Engineer: The target is subtilisin-chymotrypsin inhibitor-2A from Aegilops tauschii: MSTGKTSWPELVGTQTNPGLVIINHDRPDLQIVLLQVGTTVSPPGYHAERVAVFFDEQTGLIAAVPAVG

The starting binder is a nanobody, numbered sequentially rather than by an antibody scheme: QVQLVESGGGLVQTGGSLRLSCAASGRTSSIKLMGWFRQAPGKEREFVSSIVWRGGITFYANSVKGRFTISRDNAKNTVYLQMNSLKAEDTAVYYCAADSSPFMVLNGAENYAYWGQGTQVTVSS

This is the structural model for those sequences.
């Protein structure tokens, strides 16, 4: 059986709220870290319990592939 | 500094509704994220819902999705949690939390910097 999804390339360019619902459905065990694209602070290191979601506040869209770590 | 004060808790029957409020004061312009957590006796504090201050992004724990709605009132620096279809399992102390980091951990209690004192919600049959 799969070890769980770690990347959501299909969500790039889609609306953030529905995208978060999909990620939580696929991986209810993860913490969701949301960052505005262009933010100067990024999460340090690799974190297997987190998914980083970059969004564009101006468009409301997911701006990079959400991925665990 | 940010101060948070919850209100609206109480005793309600199964299937009923309550609306919780969380009023923020102090340096509220720095707030980027607000949320609700709850803690039942003998259990760990658990995530309920969060709202990103700009952009209307909301997120819910699976146990409350479809029943609870988080919202905010810009003019009052206040966040609300509308709780419908309440169940005995919703009985807990509900805490409001806030954070000002651009690194917004939506569902992790340890990453919220500011906390209210809590308001008791009791759901009885």
């Amino acid at each position: 059986m799969s070890t769980g999804k770690t990347s959501w390339p299909e969500l790039v360019g889609t609306q953030t709220n529905p995208g978060l619902v999909i990620i939580n459905h696929d991986r209810p065990d993860l913490q969701i870290v949301l960052l505005q694209v262009g933010t100067t602070v990024s999460p340090p290191g690799y974190h297997a319990e987190r998914v980083a979601v970059f969004f564009d506040e101006q468009t409301g869209l997911i701006a990079a592939v959400p991925a665990v770590g | 500094q940010v101060q948070l004060v919850e209100s609206g808790g109480g005793l309600v029957q199964t299937g009923g509704s309550l609306r919780l409020s969380c009023a923020a004061s102090g340096r509220t312009s720095s707030i980027k994220l607000m949320g609700w957590f709850r803690q039942a006796p003998g259990k760990e504090r658990e995530f309920v819902s969060s709202i990103v201050w700009r952009g209307g992004i909301t997120f819910y724990a699976n146990s409350v999705k479809g029943r609870f709605t988080i919202s905010r009132d810009n003019a009052k620096n206040t966040v609300y949690l509308q709780m419908n279809s309440l169940k005995a399992e919703d009985t807990a102390v509900y805490y409001c939390a806030a954070d000002s980091s651009p690194f917004m951990v939506l569902n992790g209690a340890e990453n919220y910097a500011y906390w209210g004192q809590g308001t008791q919600v009791t759901v009885s049959s």

Where do they meet?

Analyst: Every structure here is a computed model, and every binding outcome is a prediction rather than a measurement. The binder's CDR3 loop pairs with a target strand, Met104 and Leu106 making backbone hydrogen bonds to target Leu34 and Ile32. In CDR2, Ile57 and Phe59 cover a largely hydrophobic patch spanning the target's helix and strands, while Arg54 forms a salt bridge with target Glu57.

Engineer: With that as the parent sequence, what about phenylalanine 103 to leucine and glutamate 110 to glutamine, in CDR3?

Analyst: Predicted binding is about the same. Leucine keeps the ring's contacts with target Val33, Leu35 and Pro43 but misses Arg50, and the hydrogen bond from position 110 to target Gln31 disappears. Neither interaction seems essential here. The parent sequence stays.

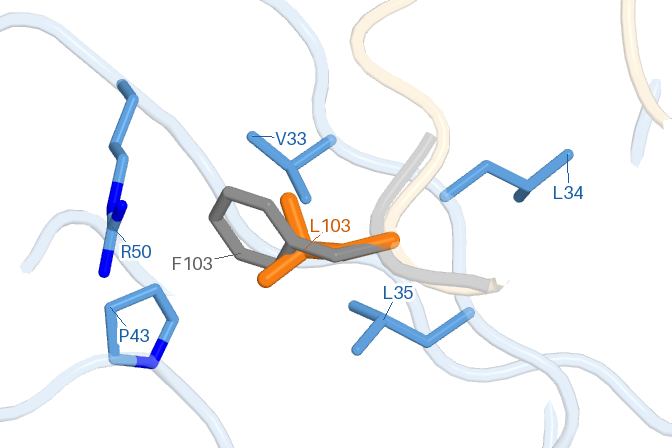
Phenylalanine 103 to leucine, with the old side chain gray, the new one orange, and target residues including Val33, Leu35, Pro43 and Arg50 blue. Here and below, any dashes link polar atoms that lie close in one sampled model; a bond that most other predictions lack is treated as absent in the text.

Engineer: And lysine 32 to threonine, in CDR1?

Analyst: It is a comparable predicted binder and is not kept. Neither side chain has a stable contact with the target.

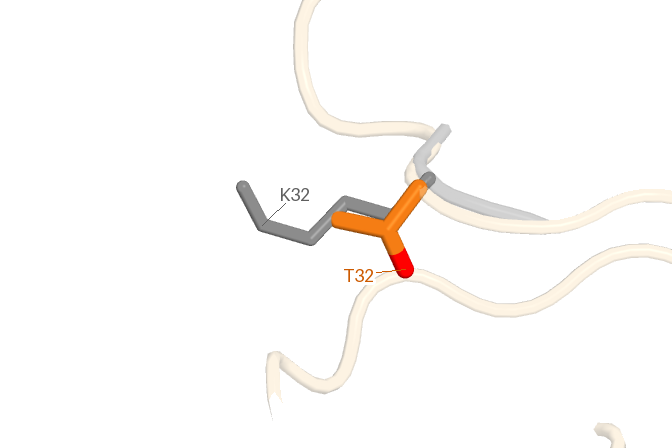
Lysine 32 to threonine, with no target residue close enough to draw.

Engineer: What about methionine 104 to leucine with leucine 106 to tryptophan, in CDR3?

Analyst: That variant is a far poorer predicted binder. Both original residues pair with the target strand and lie against its Leu34. Tryptophan may be too bulky there, but the variant cannot be placed reliably, and either mutation could be responsible.

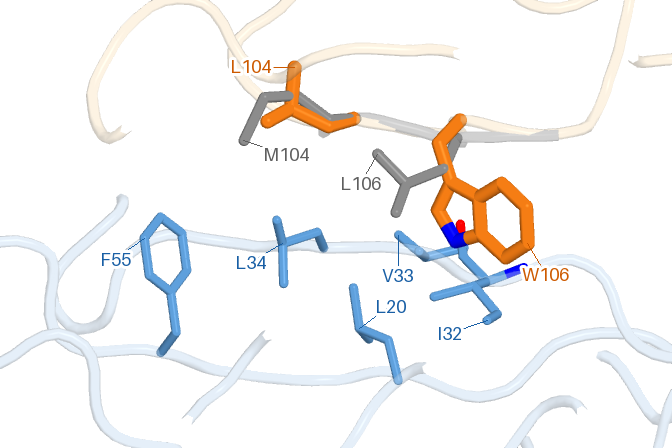
Methionine 104 to leucine and leucine 106 to tryptophan, overlaid on the parent's pose near target Leu20, Ile32 and Leu34.

Engineer: Glycine 56 to leucine and phenylalanine 59 to serine in CDR2, plus proline 102 to phenylalanine in CDR3?

Analyst: A much poorer predicted binder results, again with no dependable pose. Serine probably cannot replace the ring against target Leu20, Asn24 and Ile32. The other mutations may also matter, since Pro102 originally rests on target Thr39 and Val41, and the Gly56 backbone bonds to target Asn17.

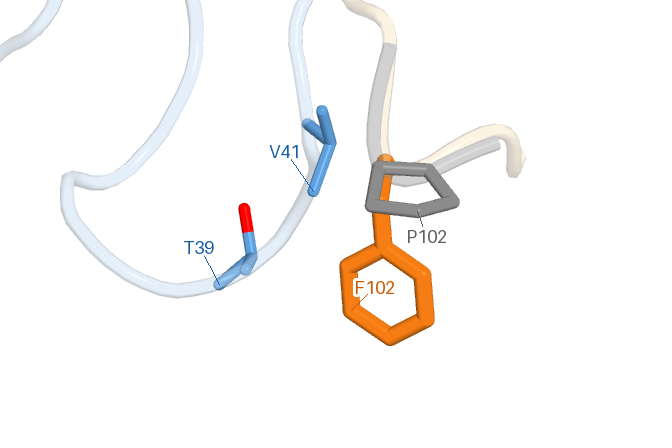
Proline 102 to phenylalanine beside target Thr39 and Val41.

Engineer: How do isoleucine 57 to tyrosine and threonine 58 to histidine fare in CDR2?

Analyst: They make a poorer predicted binder. Tyrosine retains contact with target Thr16, Leu34 and Phe55, and both new side chains engage target Asn17, histidine through an added hydrogen bond. However, binder Phe59 loses target Leu20, suggesting that the extra bulk disturbs neighboring packing.

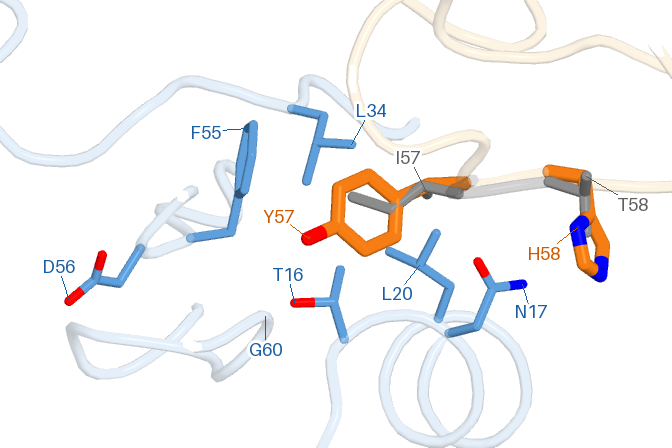
Isoleucine 57 to tyrosine and threonine 58 to histidine near target Thr16, Asn17, Leu20, Leu34 and Phe55.

Engineer: What about glycine 56 to threonine in CDR2 with asparagine 111 to glycine in CDR3?

Analyst: This is a better predicted binder and becomes the parent sequence. Position 56 keeps its backbone bond to target Asn17, while position 111 gives up faint contacts with target Gln31 and Arg50. Binder Leu106 now reaches target Leu20, though packing against target Glu57 and Val41 is lost. Fuller hydrophobic burial may help, but neither mutation can be credited alone.

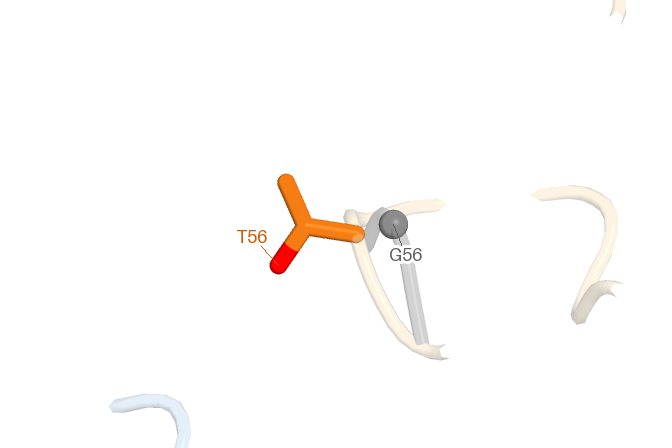
Glycine 56 to threonine, with no target residue close enough to draw.

Engineer: And isoleucine 57 to leucine by itself?

Analyst: The variant is a poorer predicted binder. Leucine trades target Phe55 for Asn17 and Leu20, and binder Thr56 and Thr58 lose their backbone bonds to target Asn17. The two side chains are isomers, so shape appears to matter beyond hydrophobicity.

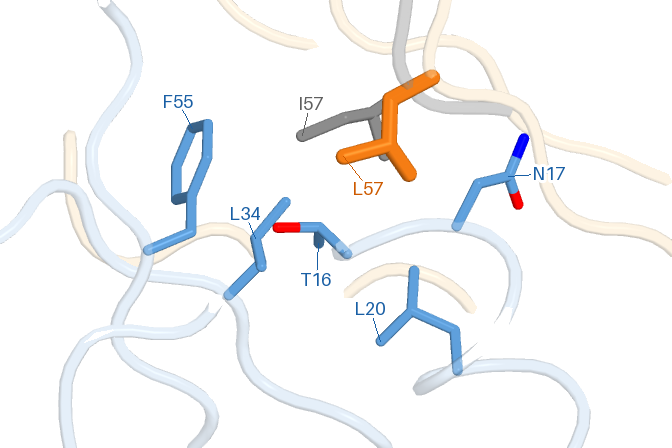
Isoleucine 57 to leucine among target Thr16, Asn17, Leu20, Leu34 and Phe55.

Engineer: Isoleucine 57 to histidine, threonine 58 to serine and leucine 106 to tyrosine?

Analyst: Together they give a far poorer predicted binder, whose position on the target is uncertain. Ile57 and Leu106 both cover target Leu34 in the parent sequence, and more polar rings plausibly suit that greasy surface badly.

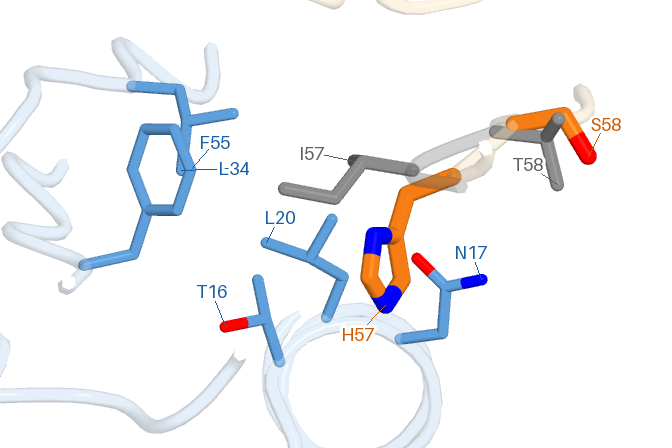
Isoleucine 57 to histidine and threonine 58 to serine, overlaid on the parent's pose near target Thr16, Asn17 and Leu34.

Engineer: What if isoleucine 57 to leucine comes with valine 52 to proline, also in CDR2?

Analyst: It is still a poorer predicted binder. Position 52 only grazes target Leu34 either way. Leucine this time keeps target Thr16, Leu34 and Phe55 and adds Asn17, so the contacts do not explain the decline.

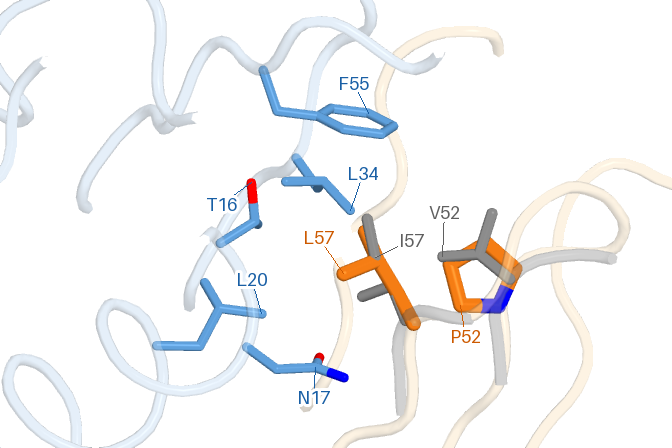
Isoleucine 57 to leucine and valine 52 to proline near target Thr16, Asn17, Leu34 and Phe55.

Engineer: How about phenylalanine 103 to alanine, in CDR3?

Analyst: That gives a better predicted binder, and the mutation joins the parent sequence. Alanine keeps target Leu35 while surrendering Val33, Pro43 and Arg50. The contacts alone do not explain the gain; perhaps a small residue lets the loop settle more easily along the strand.

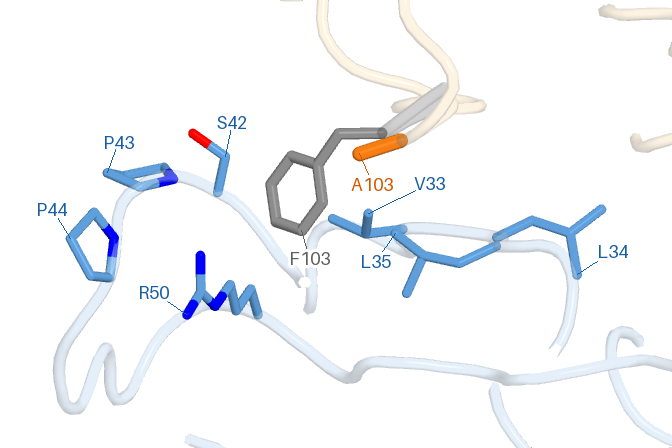
Phenylalanine 103 to alanine beside target Val33, Leu35, Pro43 and Arg50.

Engineer: Isoleucine 57 to proline, phenylalanine 59 to tyrosine and proline 102 to valine?

Analyst: This combination is a poorer predicted binder. Positions 57 and 59 keep their partners, and tyrosine adds a hydrogen bond to target Asn24. Position 102 leaves target Thr39 and merely brushes Leu34 and Leu35. Adding one proline and removing another may unsettle the loops.

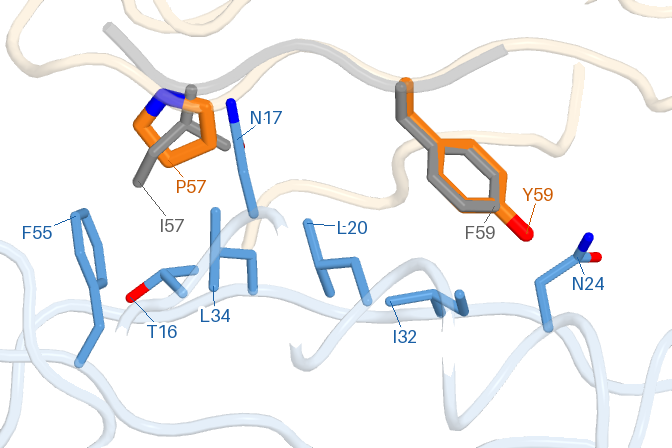
Isoleucine 57 to proline and phenylalanine 59 to tyrosine near target Thr16, Leu20, Asn24 and Phe55.

Engineer: What does leucine 106 to proline do?

Analyst: It makes a far poorer predicted binder. Proline has no backbone NH to donate, and the backbone pairing with target Ile32 vanishes. The ring still touches that residue but misses target Leu20 and Leu34, while neighboring binder Asn107 loses target Leu30 and Gln31. Leucine seems to anchor both pairing and packing.

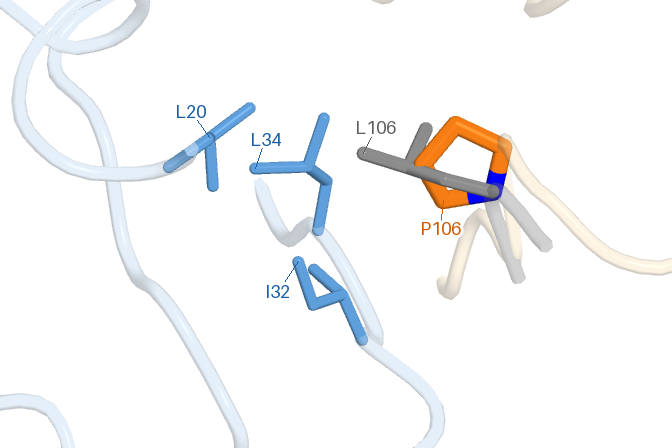
Leucine 106 to proline beside target Leu20, Ile32 and Leu34.

Engineer: And phenylalanine 59 to proline?

Analyst: A poorer predicted binder comes of it. The aromatic ring covers target Leu20, Asn24 and Ile32, whereas proline only skims Asn17. Binder Leu106 also loses target Leu20, suggesting that Phe59 supports a shared hydrophobic cluster.

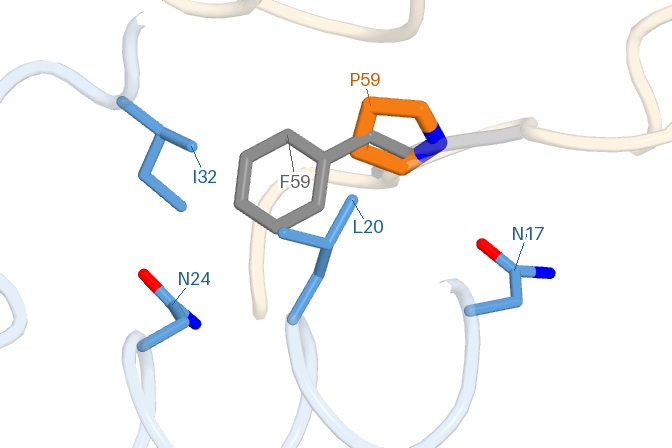
Phenylalanine 59 to proline near target Asn17, Leu20, Asn24 and Ile32.

Engineer: What about methionine 34 to valine in CDR1, valine 52 to asparagine in CDR2 and glycine 108 to alanine in CDR3?

Analyst: The variant is a better predicted binder, so all three enter the parent sequence. Alanine's methyl group rests on target Gln31, which glycine hardly reaches. Position 52 shifts its glancing contact from target Leu34 to Glu57, and binder Arg54 packs against that glutamate again. Binder position 34 has no steady target contact either way. The added packing may help, but the individual contributions are unresolved.

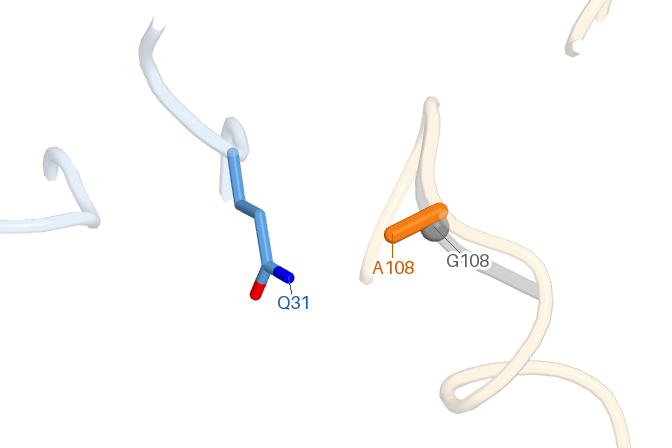
Glycine 108 to alanine beside target Gln31.

Engineer: Valine 105 to leucine, leucine 106 to arginine and asparagine 107 to lysine, all in CDR3?

Analyst: That is a much poorer predicted binder. The loop shifts register: position 105, previously peripheral, takes over target Leu20, Ile32 and Leu34, arginine moves onto target Val33, and lysine assumes the backbone pairing with target Ile32. CDR2 also loses contacts with target Thr16, Asn17 and Glu57. The shift may reflect the cost of burying a charge in Leu106's place.

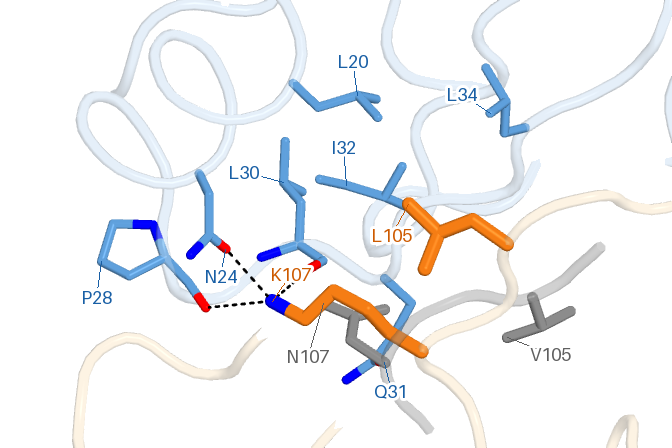
Asparagine 107 to lysine and valine 105 to leucine near target Leu20, Asn24, Ile32 and Leu34.

Engineer: How about threonine 56 to tyrosine, threonine 58 to alanine and asparagine 107 to glutamine?

Analyst: These yield a far poorer predicted binder. The backbone bonds to target Asn17 persist, glutamine preserves asparagine's bonds to the target backbone at Leu30 and Ile32, and tyrosine adds one at Glu57. Yet binder Leu106 loses target Leu20, and binder Glu110 its bond to target Gln31. Those losses do not clearly account for so large a drop.

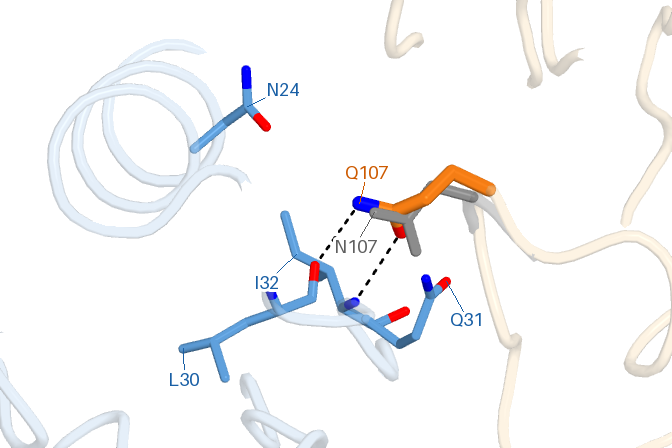
Asparagine 107 to glutamine beside target Asn24, Leu30, Gln31 and Ile32.

Engineer: Serine 29 to aspartate with lysine 32 to threonine, in CDR1?

Analyst: Predicted binding is essentially unchanged, and the parent sequence stands. The loop becomes more negative, but neither position steadily touches the target before or after.

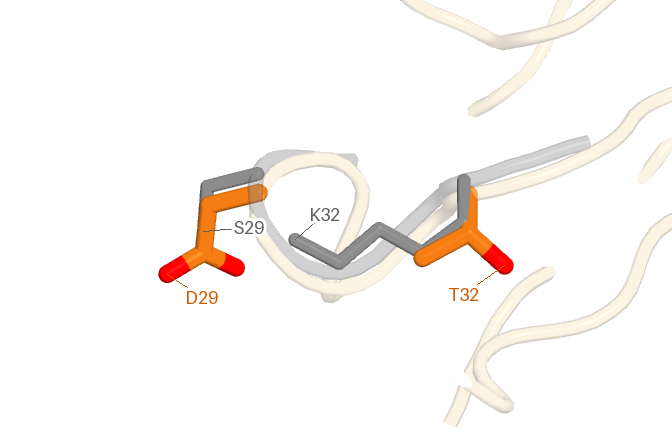
Serine 29 to aspartate and lysine 32 to threonine, with no target residue close enough to draw.

Engineer: And threonine 56 to glycine with alanine 103 to proline?

Analyst: The pair makes a much poorer predicted binder. Glycine keeps the backbone bond to target Asn17, and proline touches target Val33 as well as Leu35, so the contacts offer no explanation. Proline may constrain the backbone beside binder Met104, or glycine may loosen CDR2.

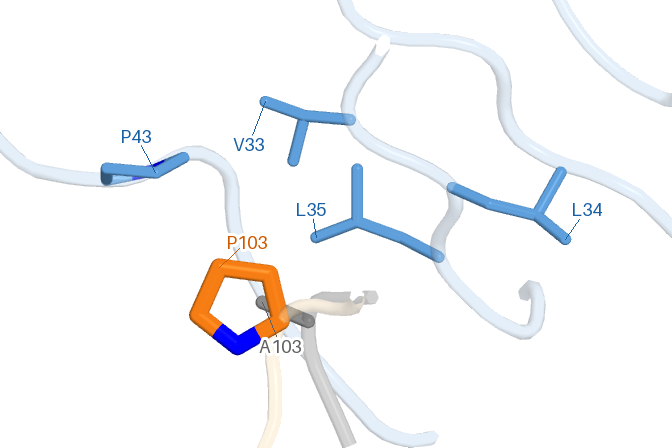
Alanine 103 to proline near target Val33, Leu34, Leu35 and Pro43.

Engineer: What about phenylalanine 59 to tryptophan, methionine 104 to isoleucine and leucine 106 to valine?

Analyst: It is a far poorer predicted binder, with no trustworthy placement. The original residues together cover target Leu20, Ile32, Leu34 and Phe55. All the replacements are hydrophobic, so altered size or branching is a likely cause.

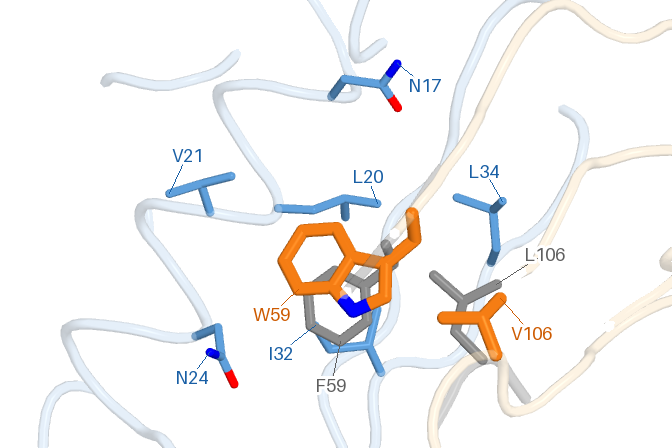
Phenylalanine 59 to tryptophan and leucine 106 to valine near target Leu20, Asn24, Ile32 and Leu34.

Engineer: Which sequence comes out best overall?

Analyst: The one carrying Val34, Asn52, Thr56, Ala103, Ala108 and Gly111, a far better predicted binder than the start, with a confidently modeled interface: QVQLVESGGGLVQTGGSLRLSCAASGRTSSIKLVGWFRQAPGKEREFVSSINWRGTITFYANSVKGRFTISRDNAKNTVYLQMNSLKAEDTAVYYCAADSSPAMVLNAAEGYAYWGQGTQVTVSS

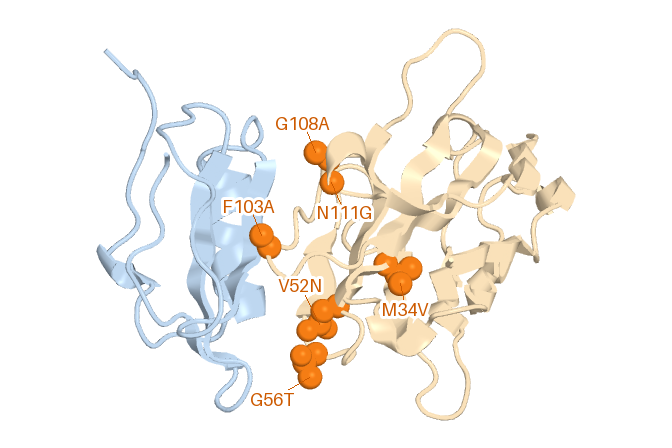
The final complex, with the target pale blue, the binder pale orange and side chains that differ from the start as orange spheres.

Engineer: What does this target want from a binder?

Analyst: The predictions favor a CDR3 that pairs with the target strand and covers the adjoining hydrophobic patch. Binder Leu106 does both, flanked by Met104 on target Leu34 and Phe55 and by Asn107 bonding to the target backbone, although those two are never mutated alone. In CDR2, they favor isoleucine's particular shape at 57 and an aromatic phenylalanine at 59. Around this core, the backbones of binder Thr56 and Thr58 hold target Asn17, and binder Arg54 pairs with target Glu57.

At the edge, small alanine is preferred to phenylalanine at binder position 103, while Thr56 and Ala108 are favored only as parts of combinations. The predictions argue against proline at 59 or 106, leucine at 57, and combinations that put charge or a large ring at 106. They favor preserving the fit of the core over simply adding contacts.